# Fitting a nanobody to a cyanobacterial protein

The target is a protein from Cyanophyceae annotated as an isopropylmalate/homocitrate/citramalate synthase, and the sequence used here may be a single domain of it. The binding site is mostly helical, with hydrophobic side chains lying among glutamines and charged residues.

Target sequence: MNQYSDLLSELSDFLYPRSPYYGQINSEYLAFNAQLQDFSQRVNYICNLQTGGKLSSEEAYKQIQVLWKQLKTTKKKILV

Starting nanobody: EVQLQASGGGLVQAGGSLRLSCAASGSIFILQTSAWYRQSPGKERELVAKSDYEETKYADSVKGRFTISNDAAKNTVDLQMNSLKPEDTAVYYCNAEYFVIRGDDASYADVWGQGTQVTVSS

Folding the sequences together gives this model.
Amino acid sequence: MNQYSDLLSELSDFLYPRSPYYGQINSEYLAFNAQLQDFSQRVNYICNLQTGGKLSSEEAYKQIQVLWKQLKTTKKKILV
Amino acid sequence: EVQLQASGGGLVQAGGSLRLSCAASGSIFILQTSAWYRQSPGKERELVAKSDYEETKYADSVKGRFTISNDAAKNTVDLQMNSLKPEDTAVYYCNAEYFVIRGDDASYADVWGQGTQVTVSS
Repeated sequence: MNQYSDLLSELSDFLYPRSPYYGQINSEYLAFNAQLQDFSQRVNYICNLQTGGKLSSEEAYKQIQVLWKQLKTTKKKILV
Repeated sequence: EVQLQASGGGLVQAGGSLRLSCAASGSIFILQTSAWYRQSPGKERELVAKSDYEETKYADSVKGRFTISNDAAKNTVDLQMNSLKPEDTAVYYCNAEYFVIRGDDASYADVWGQGTQVTVSS
């Protein structure tokens, strides 16, 4: 139990997902996905600012923390 | 560049409820802190509620009756006011600090909305 069993489980999850994700769309999934995509876009903005020298690493990290807290709050509202 | 528009004030009977909303518009922004203040005629402006996602503080006179919250999807900062009393009569002001992103630059902005009148009759 043993690397073979772990590998089989990973392949099974990939090949045979248990959620209705592939065949269904529900309002909670769409709402959370929209928030997740917004989070990703805002993280990208922060990265670009830091790469361009407009934002220190410390400030970038702080702003990512703020975004995470927003996402956490939104998740609680959507998935209650 | 970021603007706040307050709404939801009005006349209400004692014991009633109102929900104030402060909508943000403008640039791409990330809310840092939010607050509601109020001012009665002849008195100094006082803090009603303040939040930064980690901590929320309320004036003692409103604790347990008022709730500050935000809605990231709507870009609003809200104040739910329950069990209103005549002494809650005041002009209410929203205030927020934003981290504002404009293309390849960013800055902090401390923004105030216009006041909205709340009147509580006995």

Residues are numbered sequentially along each chain, without an antibody numbering scheme, and CDR1, CDR2 and CDR3 are the nanobody's variable loops. Each trial makes substitutions in the best design so far and is compared with it. All structures and effects on binding described here come from computational prediction, and none from a laboratory measurement.

## 1. What does Ile28Lys + Gln32Leu do?

Predicted affinity is far lower, so the starting design stays. In its CDR1, Ile28 rests against the target's Tyr45 and Gln32 hydrogen-bonds to the target's Gln63. The variant cannot be placed reliably on the target. Putting a charge at a hydrophobic contact could be costly, as could removing a hydrogen-bonding amide, and this trial cannot separate the two.

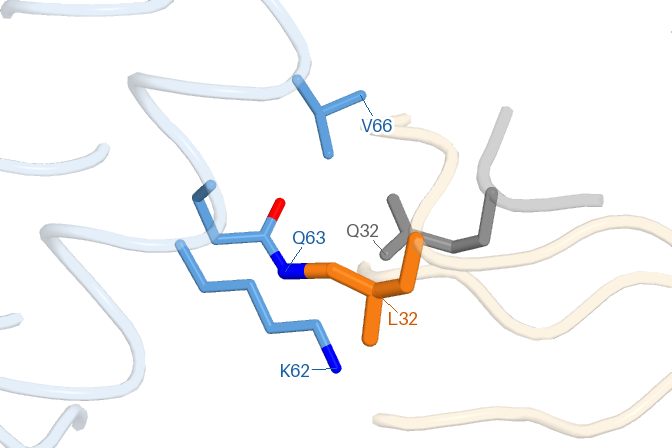
Gln32Leu beside target Lys62, Gln63 and Val66, with the old side chain in gray, the new one in orange and target residues in blue. Here and below, any dashes link polar atoms that lie close in one sampled model; the description keeps to bonds found in a majority of the models.

## 2. How does Ile28Tyr fare?

It scores below the starting design and is dropped. The tyrosine keeps isoleucine's contact with target Tyr45 and also reaches target Gln41, lying against it and forming a hydrogen bond. These added contacts do not explain the decline, but they show that touching more of the target need not improve a design.

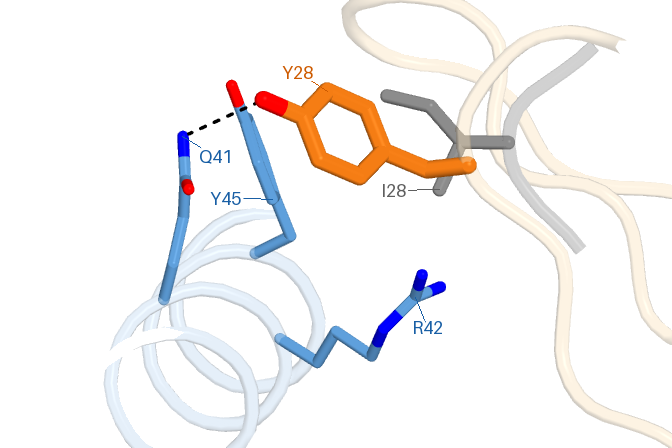
Ile28Tyr with target Gln41, Arg42 and Tyr45.

## 3. What happens with Phe99Tyr + Tyr108Pro?

This pair scores far below the starting design. In the original CDR3, Phe99 sits against target Leu55 and Gln63, while Tyr108 hydrogen-bonds to target Glu59 and Gln63. The variant's position is uncertain. Proline cannot make tyrosine's side-chain bonds and restricts the backbone, a plausible cause, though the new hydroxyl at position 99 may contribute.

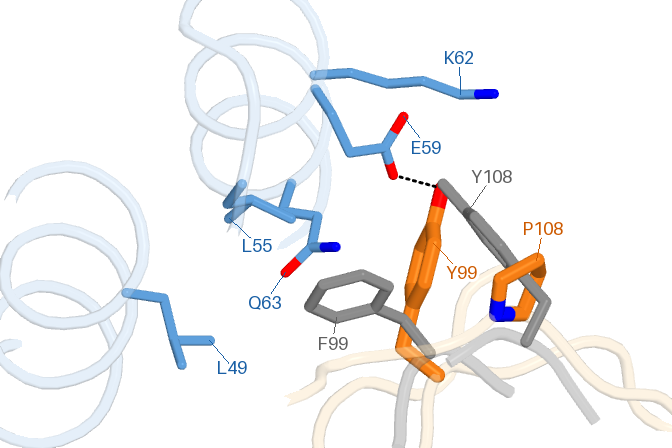
Phe99Tyr + Tyr108Pro among target Leu49, Leu55, Glu59, Lys62 and Gln63.

## 4. What comes of Glu54Tyr + Asp104Tyr?

Predicted affinity is much lower, and no dependable model of the complex emerges. Beforehand, Glu54 in CDR2 forms a salt bridge with target Lys69, and Asp104 in CDR3 grazes target Leu49 and Lys54. Both substitutions remove a negative charge near a target lysine, so a poorer match of charges is a reasonable suspect.

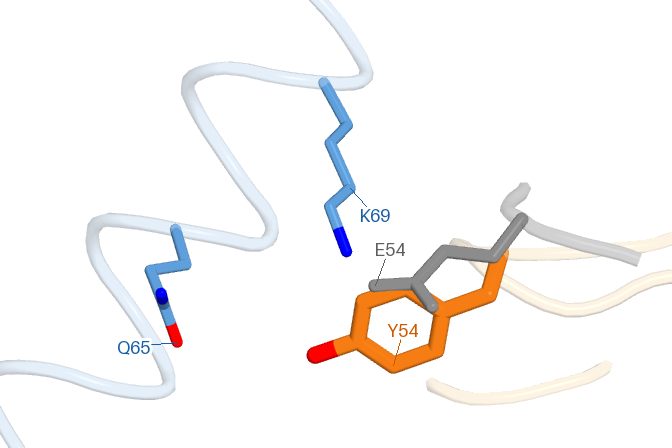
Glu54Tyr, laid onto the earlier design's pose, near target Gln65 and Lys69.

## 5. How does Ile30Trp + Phe99Gln compare?

It scores far below the starting design and has no trustworthy placement. The nanobody's Ile30 normally nestles against target Val66 and Leu67, and its Phe99 against target Leu55 and Gln63. Tryptophan may be too bulky for the first spot, glutamine too polar for the second, or both.

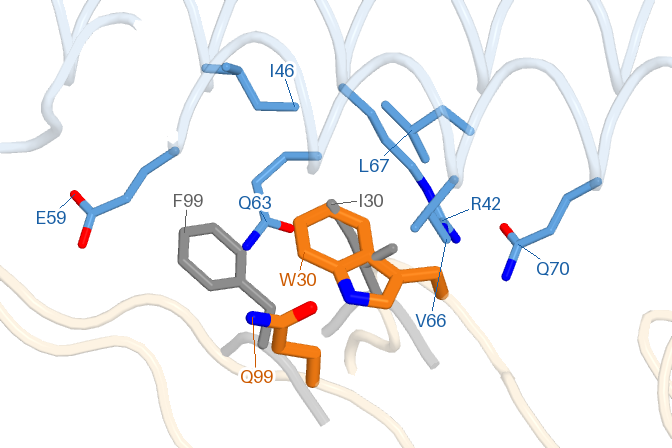
Ile30Trp + Phe99Gln with target residues including Ile46, Glu59, Gln63, Val66 and Leu67.

## 6. What does Tyr53Trp do?

Predicted affinity is higher, and this becomes the best design so far. Tyrosine at this CDR2 position lies against target Lys69 and Gln70, whereas tryptophan lies against Gln70 and Thr73, farther along the same helix. The broader ring probably covers this stretch better. As the only substitution here, Tyr53Trp earns the credit.

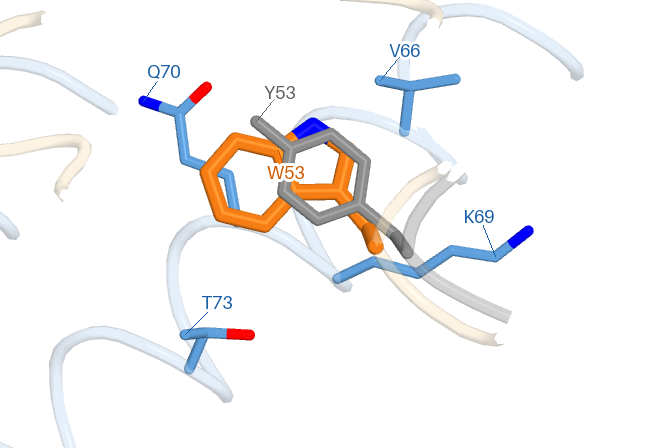
Tyr53Trp beside target Val66, Lys69, Gln70 and Thr73.

## 7. What is the effect of Phe99Leu?

The variant scores below the best design so far, so Phe99 stays. Leucine still meets target Gln63 but no longer reaches target Leu55. The nanobody's Tyr108 also loses its hydrogen bond and packing with target Glu59. Being hydrophobic seems insufficient here: the phenyl ring may both fill the space and help position Tyr108.

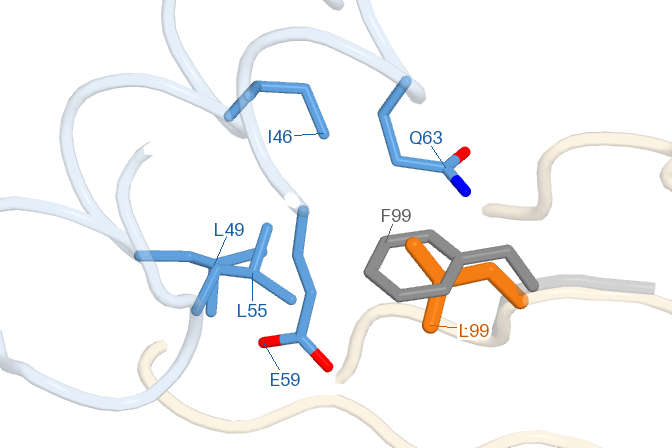
Phe99Leu with target Ile46, Leu49, Leu55, Glu59 and Gln63.

## 8. Where does Arg102Asn + Gly103Ala land?

Predicted affinity is essentially unchanged, and the pair is not kept. In CDR3, neither arginine nor asparagine at position 102 holds a steady contact, and alanine loses Gly103's faint touch on target Leu49. Elsewhere, nanobody Asn70 gains a backbone hydrogen bond to target Lys77 and Phe99 meets target Glu59, while Ile101 leaves target Leu49. These shifts may cancel out or matter little.

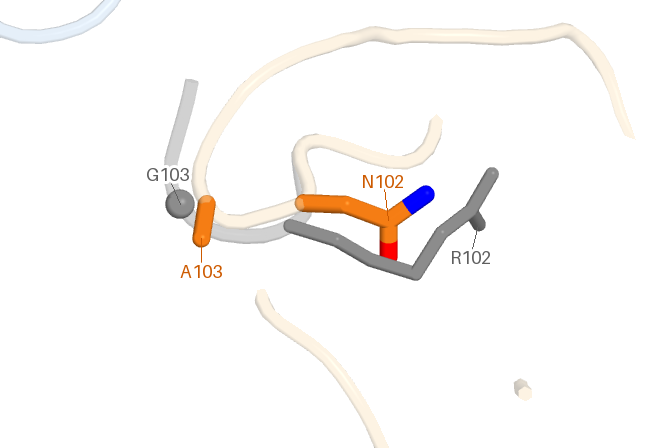
Arg102Asn + Gly103Ala, with no target residue near enough to draw.

## 9. What happens with Tyr98Leu + Gly103Ala?

The pair scores above the best design so far, and both substitutions are carried forward with Trp53. In CDR3, position 98 has no steady target contact before or after, and position 103 only brushes target Leu49. Nanobody Asn70, Phe99 and Ile101 shift their contacts as in trial 8. In addition, framework Asp71 loses a salt bridge to target Lys77, and its neighbor Ala72 leaves target Gln70.

The contacts do not explain the gain. Comparison with trial 8 hints that Leu98 matters, perhaps through loop shape, but it is not tested alone.

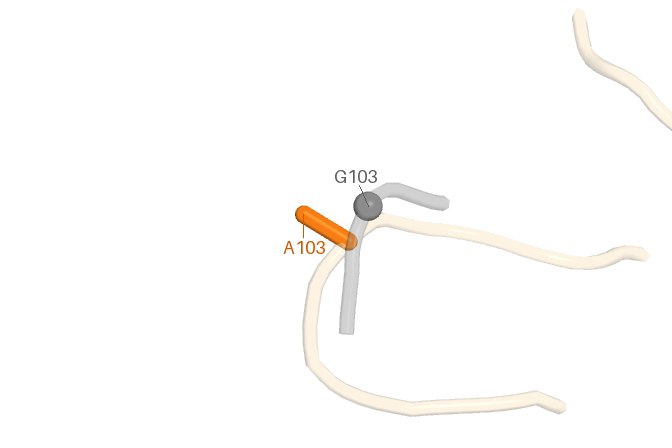
Gly103Ala, with no target residue close enough to show.

## 10. How does Leu31Lys + Asp105Tyr fare?

Predicted affinity is far lower, and the variant lacks a reliable docked position. Leu31 in CDR1 only skims target Val66, as Asp105 in CDR3 does target Leu49, so lost contacts explain little. The pair may disturb the loops, or its added positive charge may sit poorly against a lysine-rich site.

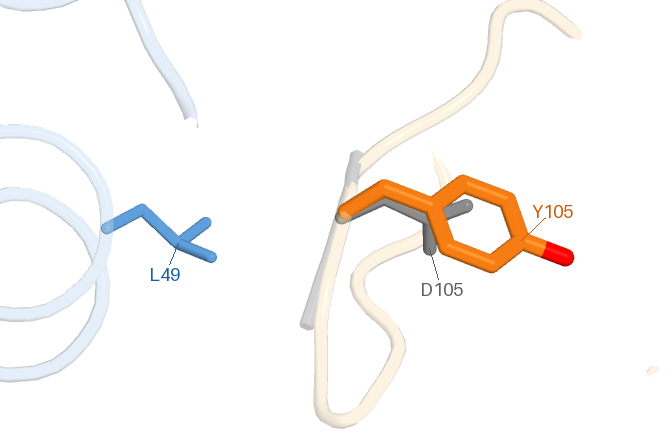
Asp105Tyr, overlaid on the earlier design's pose, near target Leu49.

## 11. What comes of Ile28Trp + Gln32Arg?

It scores far below the best design so far. In CDR1, Trp28 keeps the contact with target Tyr45 and adds Gln41 and Arg42, while Arg32 keeps the hydrogen bond to target Gln63 and adds packing against Val66. However, nanobody Ile30 loses target Ile46, and Tyr108 loses a hydrogen bond to target Lys62. The larger side chains may gain their contacts at the expense of the surrounding fit.

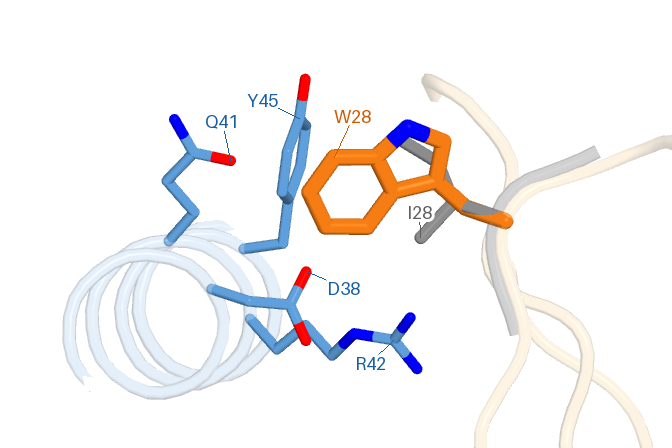
Ile28Trp with target Asp38, Gln41, Arg42 and Tyr45.

## 12. What does Thr33Ser do?

It scores about level with the best design so far, which keeps Thr33. Neither residue makes a lasting contact with the target from this CDR1 position. Serine retains the hydroxyl and sheds a methyl group that apparently contributes little.

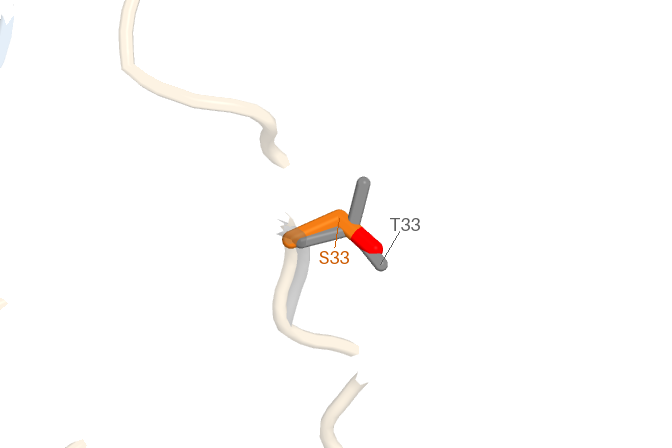
Thr33Ser, with no target residue within drawing range.

## 13. How does Ile28Ala + Ile30Met compare?

Predicted affinity is much lower, with no clear binding arrangement. Before the change, nanobody Ile28 leans on target Tyr45, and Ile30 fits against target Ile46, Val66 and Leu67. Alanine removes most of one side chain, and methionine makes the other longer and more flexible. Both are nonpolar, which suggests that shape matters in at least one of these spots.

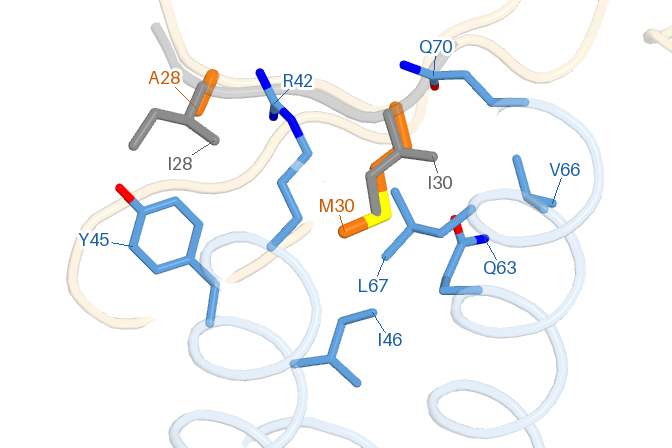
Ile28Ala + Ile30Met with target residues including Tyr45, Ile46, Val66 and Leu67.

## 14. What is the effect of Phe29Arg + Gln32Arg?

The variant scores far below the best design so far and cannot be positioned with confidence. Nanobody Phe29 makes a backbone hydrogen bond to target Arg42, and Gln32 bonds to target Gln63. Arginine could keep a backbone bond, but it brings positive charge near target Arg42. Gln32Arg also appears in trial 11, so either substitution could be responsible.

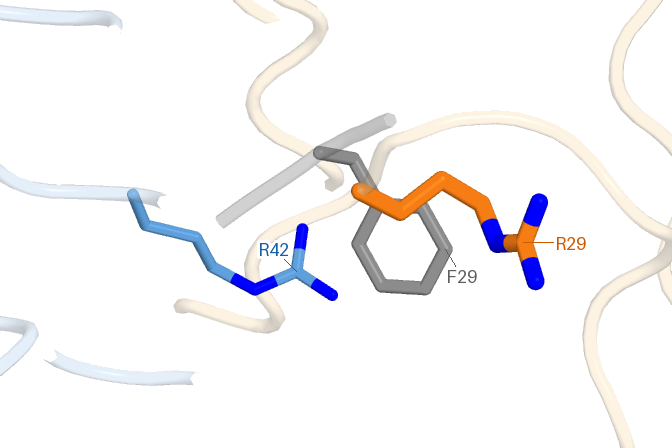
Phe29Arg, placed on the earlier design's pose, beside target Arg42.

## 15. Where does Ile101Leu + Ala103Arg land?

Predicted affinity is higher, and both CDR3 substitutions join the best design so far. Leu101 keeps isoleucine's contact with target Tyr45 and also reaches target Arg42, which nanobody Ile28 now meets too. Arg103, like the alanine before it, only grazes target Leu49. Closer packing around target Arg42, whose long side chain offers nonpolar surface, is a plausible reason, although neither substitution is isolated.

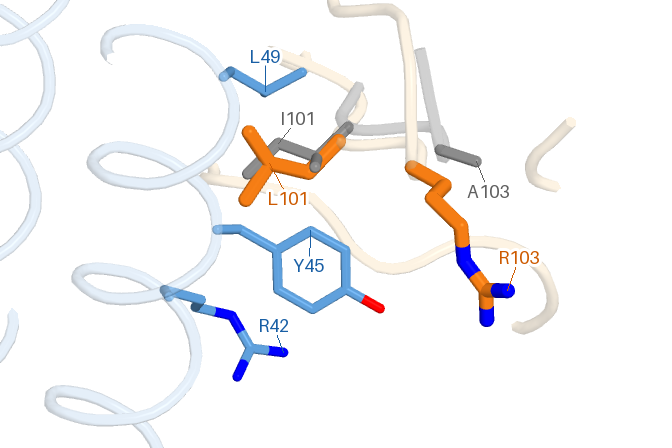
Ile101Leu + Ala103Arg with target Arg42, Tyr45 and Leu49.

## 16. What happens with Phe29Trp + Ile30Asp?

This pair scores far below the best design so far, and its modelled placement is unreliable. Nanobody Ile30 sits among target Ile46, Gln63, Val66 and Leu67, a largely hydrophobic setting where burying aspartate's charge would probably be costly. A bulkier ring at position 29 might also disturb the backbone bond to target Arg42.

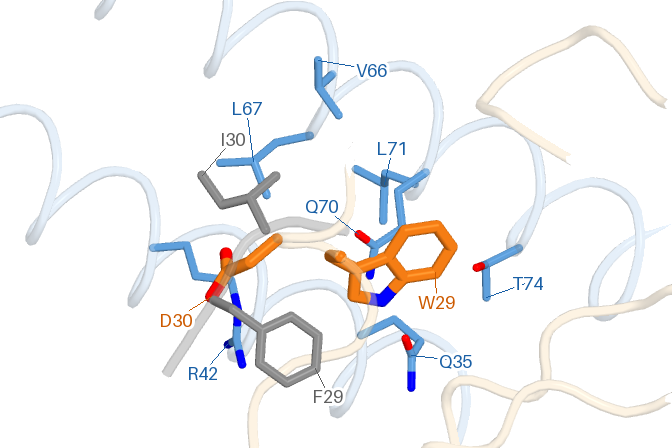
Phe29Trp + Ile30Asp, laid onto the earlier design's pose, with target residues including Arg42, Val66, Leu67 and Gln70.

## 17. What comes of Leu31Met + Arg102Gly?

Predicted affinity is lower, and the pair is dropped. Nanobody Leu31 lightly touches target Val66, as Arg102 does target Tyr45 and Leu49. Their replacements form backbone hydrogen bonds, Met31 to target Gln70 and Gly102 to target Tyr45, and Gln32 gains contact with target Val66. Yet Ile28 and Leu101 both lose their packing against target Arg42, which may outweigh those gains.

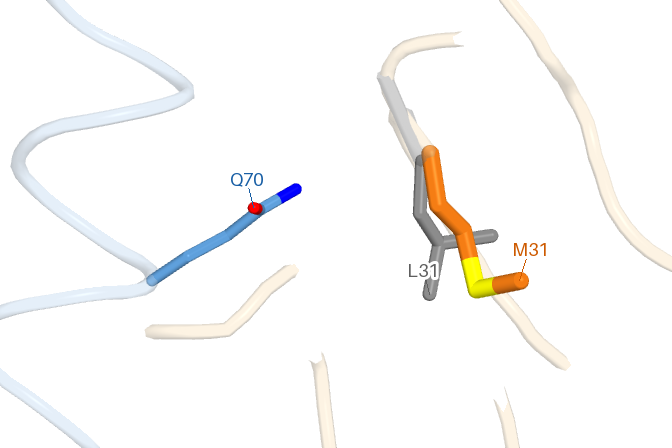
Leu31Met beside target Gln70.

## 18. How does Leu101Tyr fare?

It scores far below the best design so far. Tyrosine keeps the contact with target Tyr45 and adds Leu49, but exchanges leucine's packing against target Arg42 for a hydrogen bond. Nanobody Ile28 also loses target Arg42, and Ile30 loses target Gln63. The ring may be too large to let CDR1 settle alongside it.

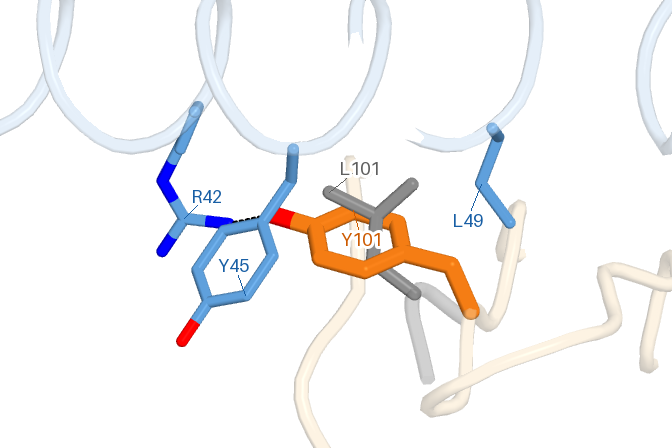
Leu101Tyr with target Arg42, Tyr45 and Leu49.

## 19. What does Leu31Ile + Asp104Asn do?

Predicted affinity is far lower, and the complex cannot be modelled with confidence. Nanobody Leu31 only brushes target Val66, and Asp104 is similarly marginal against target Leu49 and Lys54. Such light contacts do not explain so large a fall. Different branching at position 31 or the lost charge at 104 might alter a loop's shape.

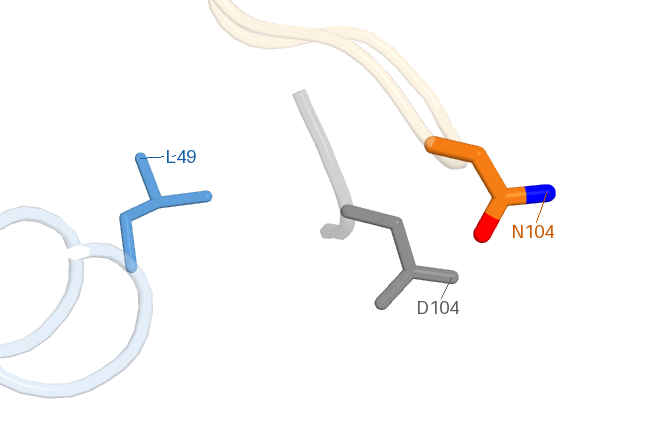
Asp104Asn, overlaid on the earlier design's pose, near target Leu49.

## The resulting design

The best design overall carries Tyr53Trp + Tyr98Leu + Ile101Leu + Gly103Arg, with position 103 changed by way of alanine. Its predicted affinity is far higher than the starting design's, and its interface is modelled with confidence.

Final nanobody: EVQLQASGGGLVQAGGSLRLSCAASGSIFILQTSAWYRQSPGKERELVAKSDWEETKYADSVKGRFTISNDAAKNTVDLQMNSLKPEDTAVYYCNAELFVLRRDDASYADVWGQGTQVTVSS

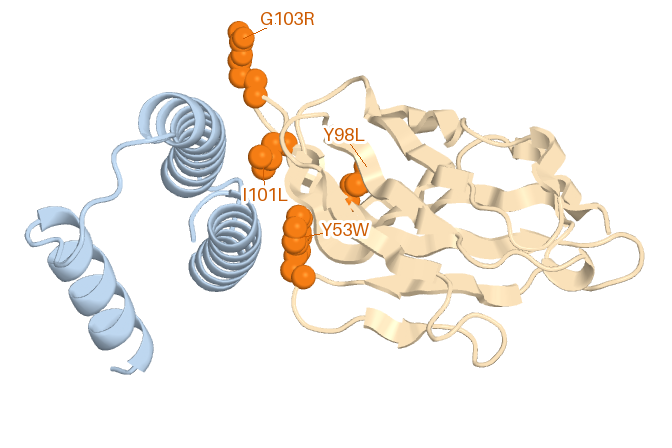
The whole final complex, with the target in pale blue, the nanobody in pale orange and the side chains that differ from the start as orange spheres.

## What this target wants from a binder

The predictions favor medium-sized, branched hydrophobic side chains against the target's helices: Ile28 and Leu101 on target Arg42 and Tyr45, and Ile30 on target Ile46, Val66 and Leu67. They favor aromatic rings at particular spots, with Trp53 along target Lys69, Gln70 and Thr73, and Phe99 against target Leu55, Glu59 and Gln63.

The best design also keeps a set of polar partners: Gln32 for target Gln63, acidic Glu54 for target Lys69, and Tyr108 for target Glu59, Lys62 and Gln63. These are changed only in pairs with other positions, so their individual worth is less certain. Nanobody Phe29 and Asn70 add backbone hydrogen bonds to target Arg42 and Lys77, respectively.

The predictions disfavor large rings at nanobody positions 28 and 101, even when they add hydrogen bonds. Every pair that puts a new charge in CDR1 or replaces Leu31 or Asp104 also scores lower, so even lightly engaged positions deserve care. What they seem to favor most is a side chain that fills its own space while leaving the packing around it intact.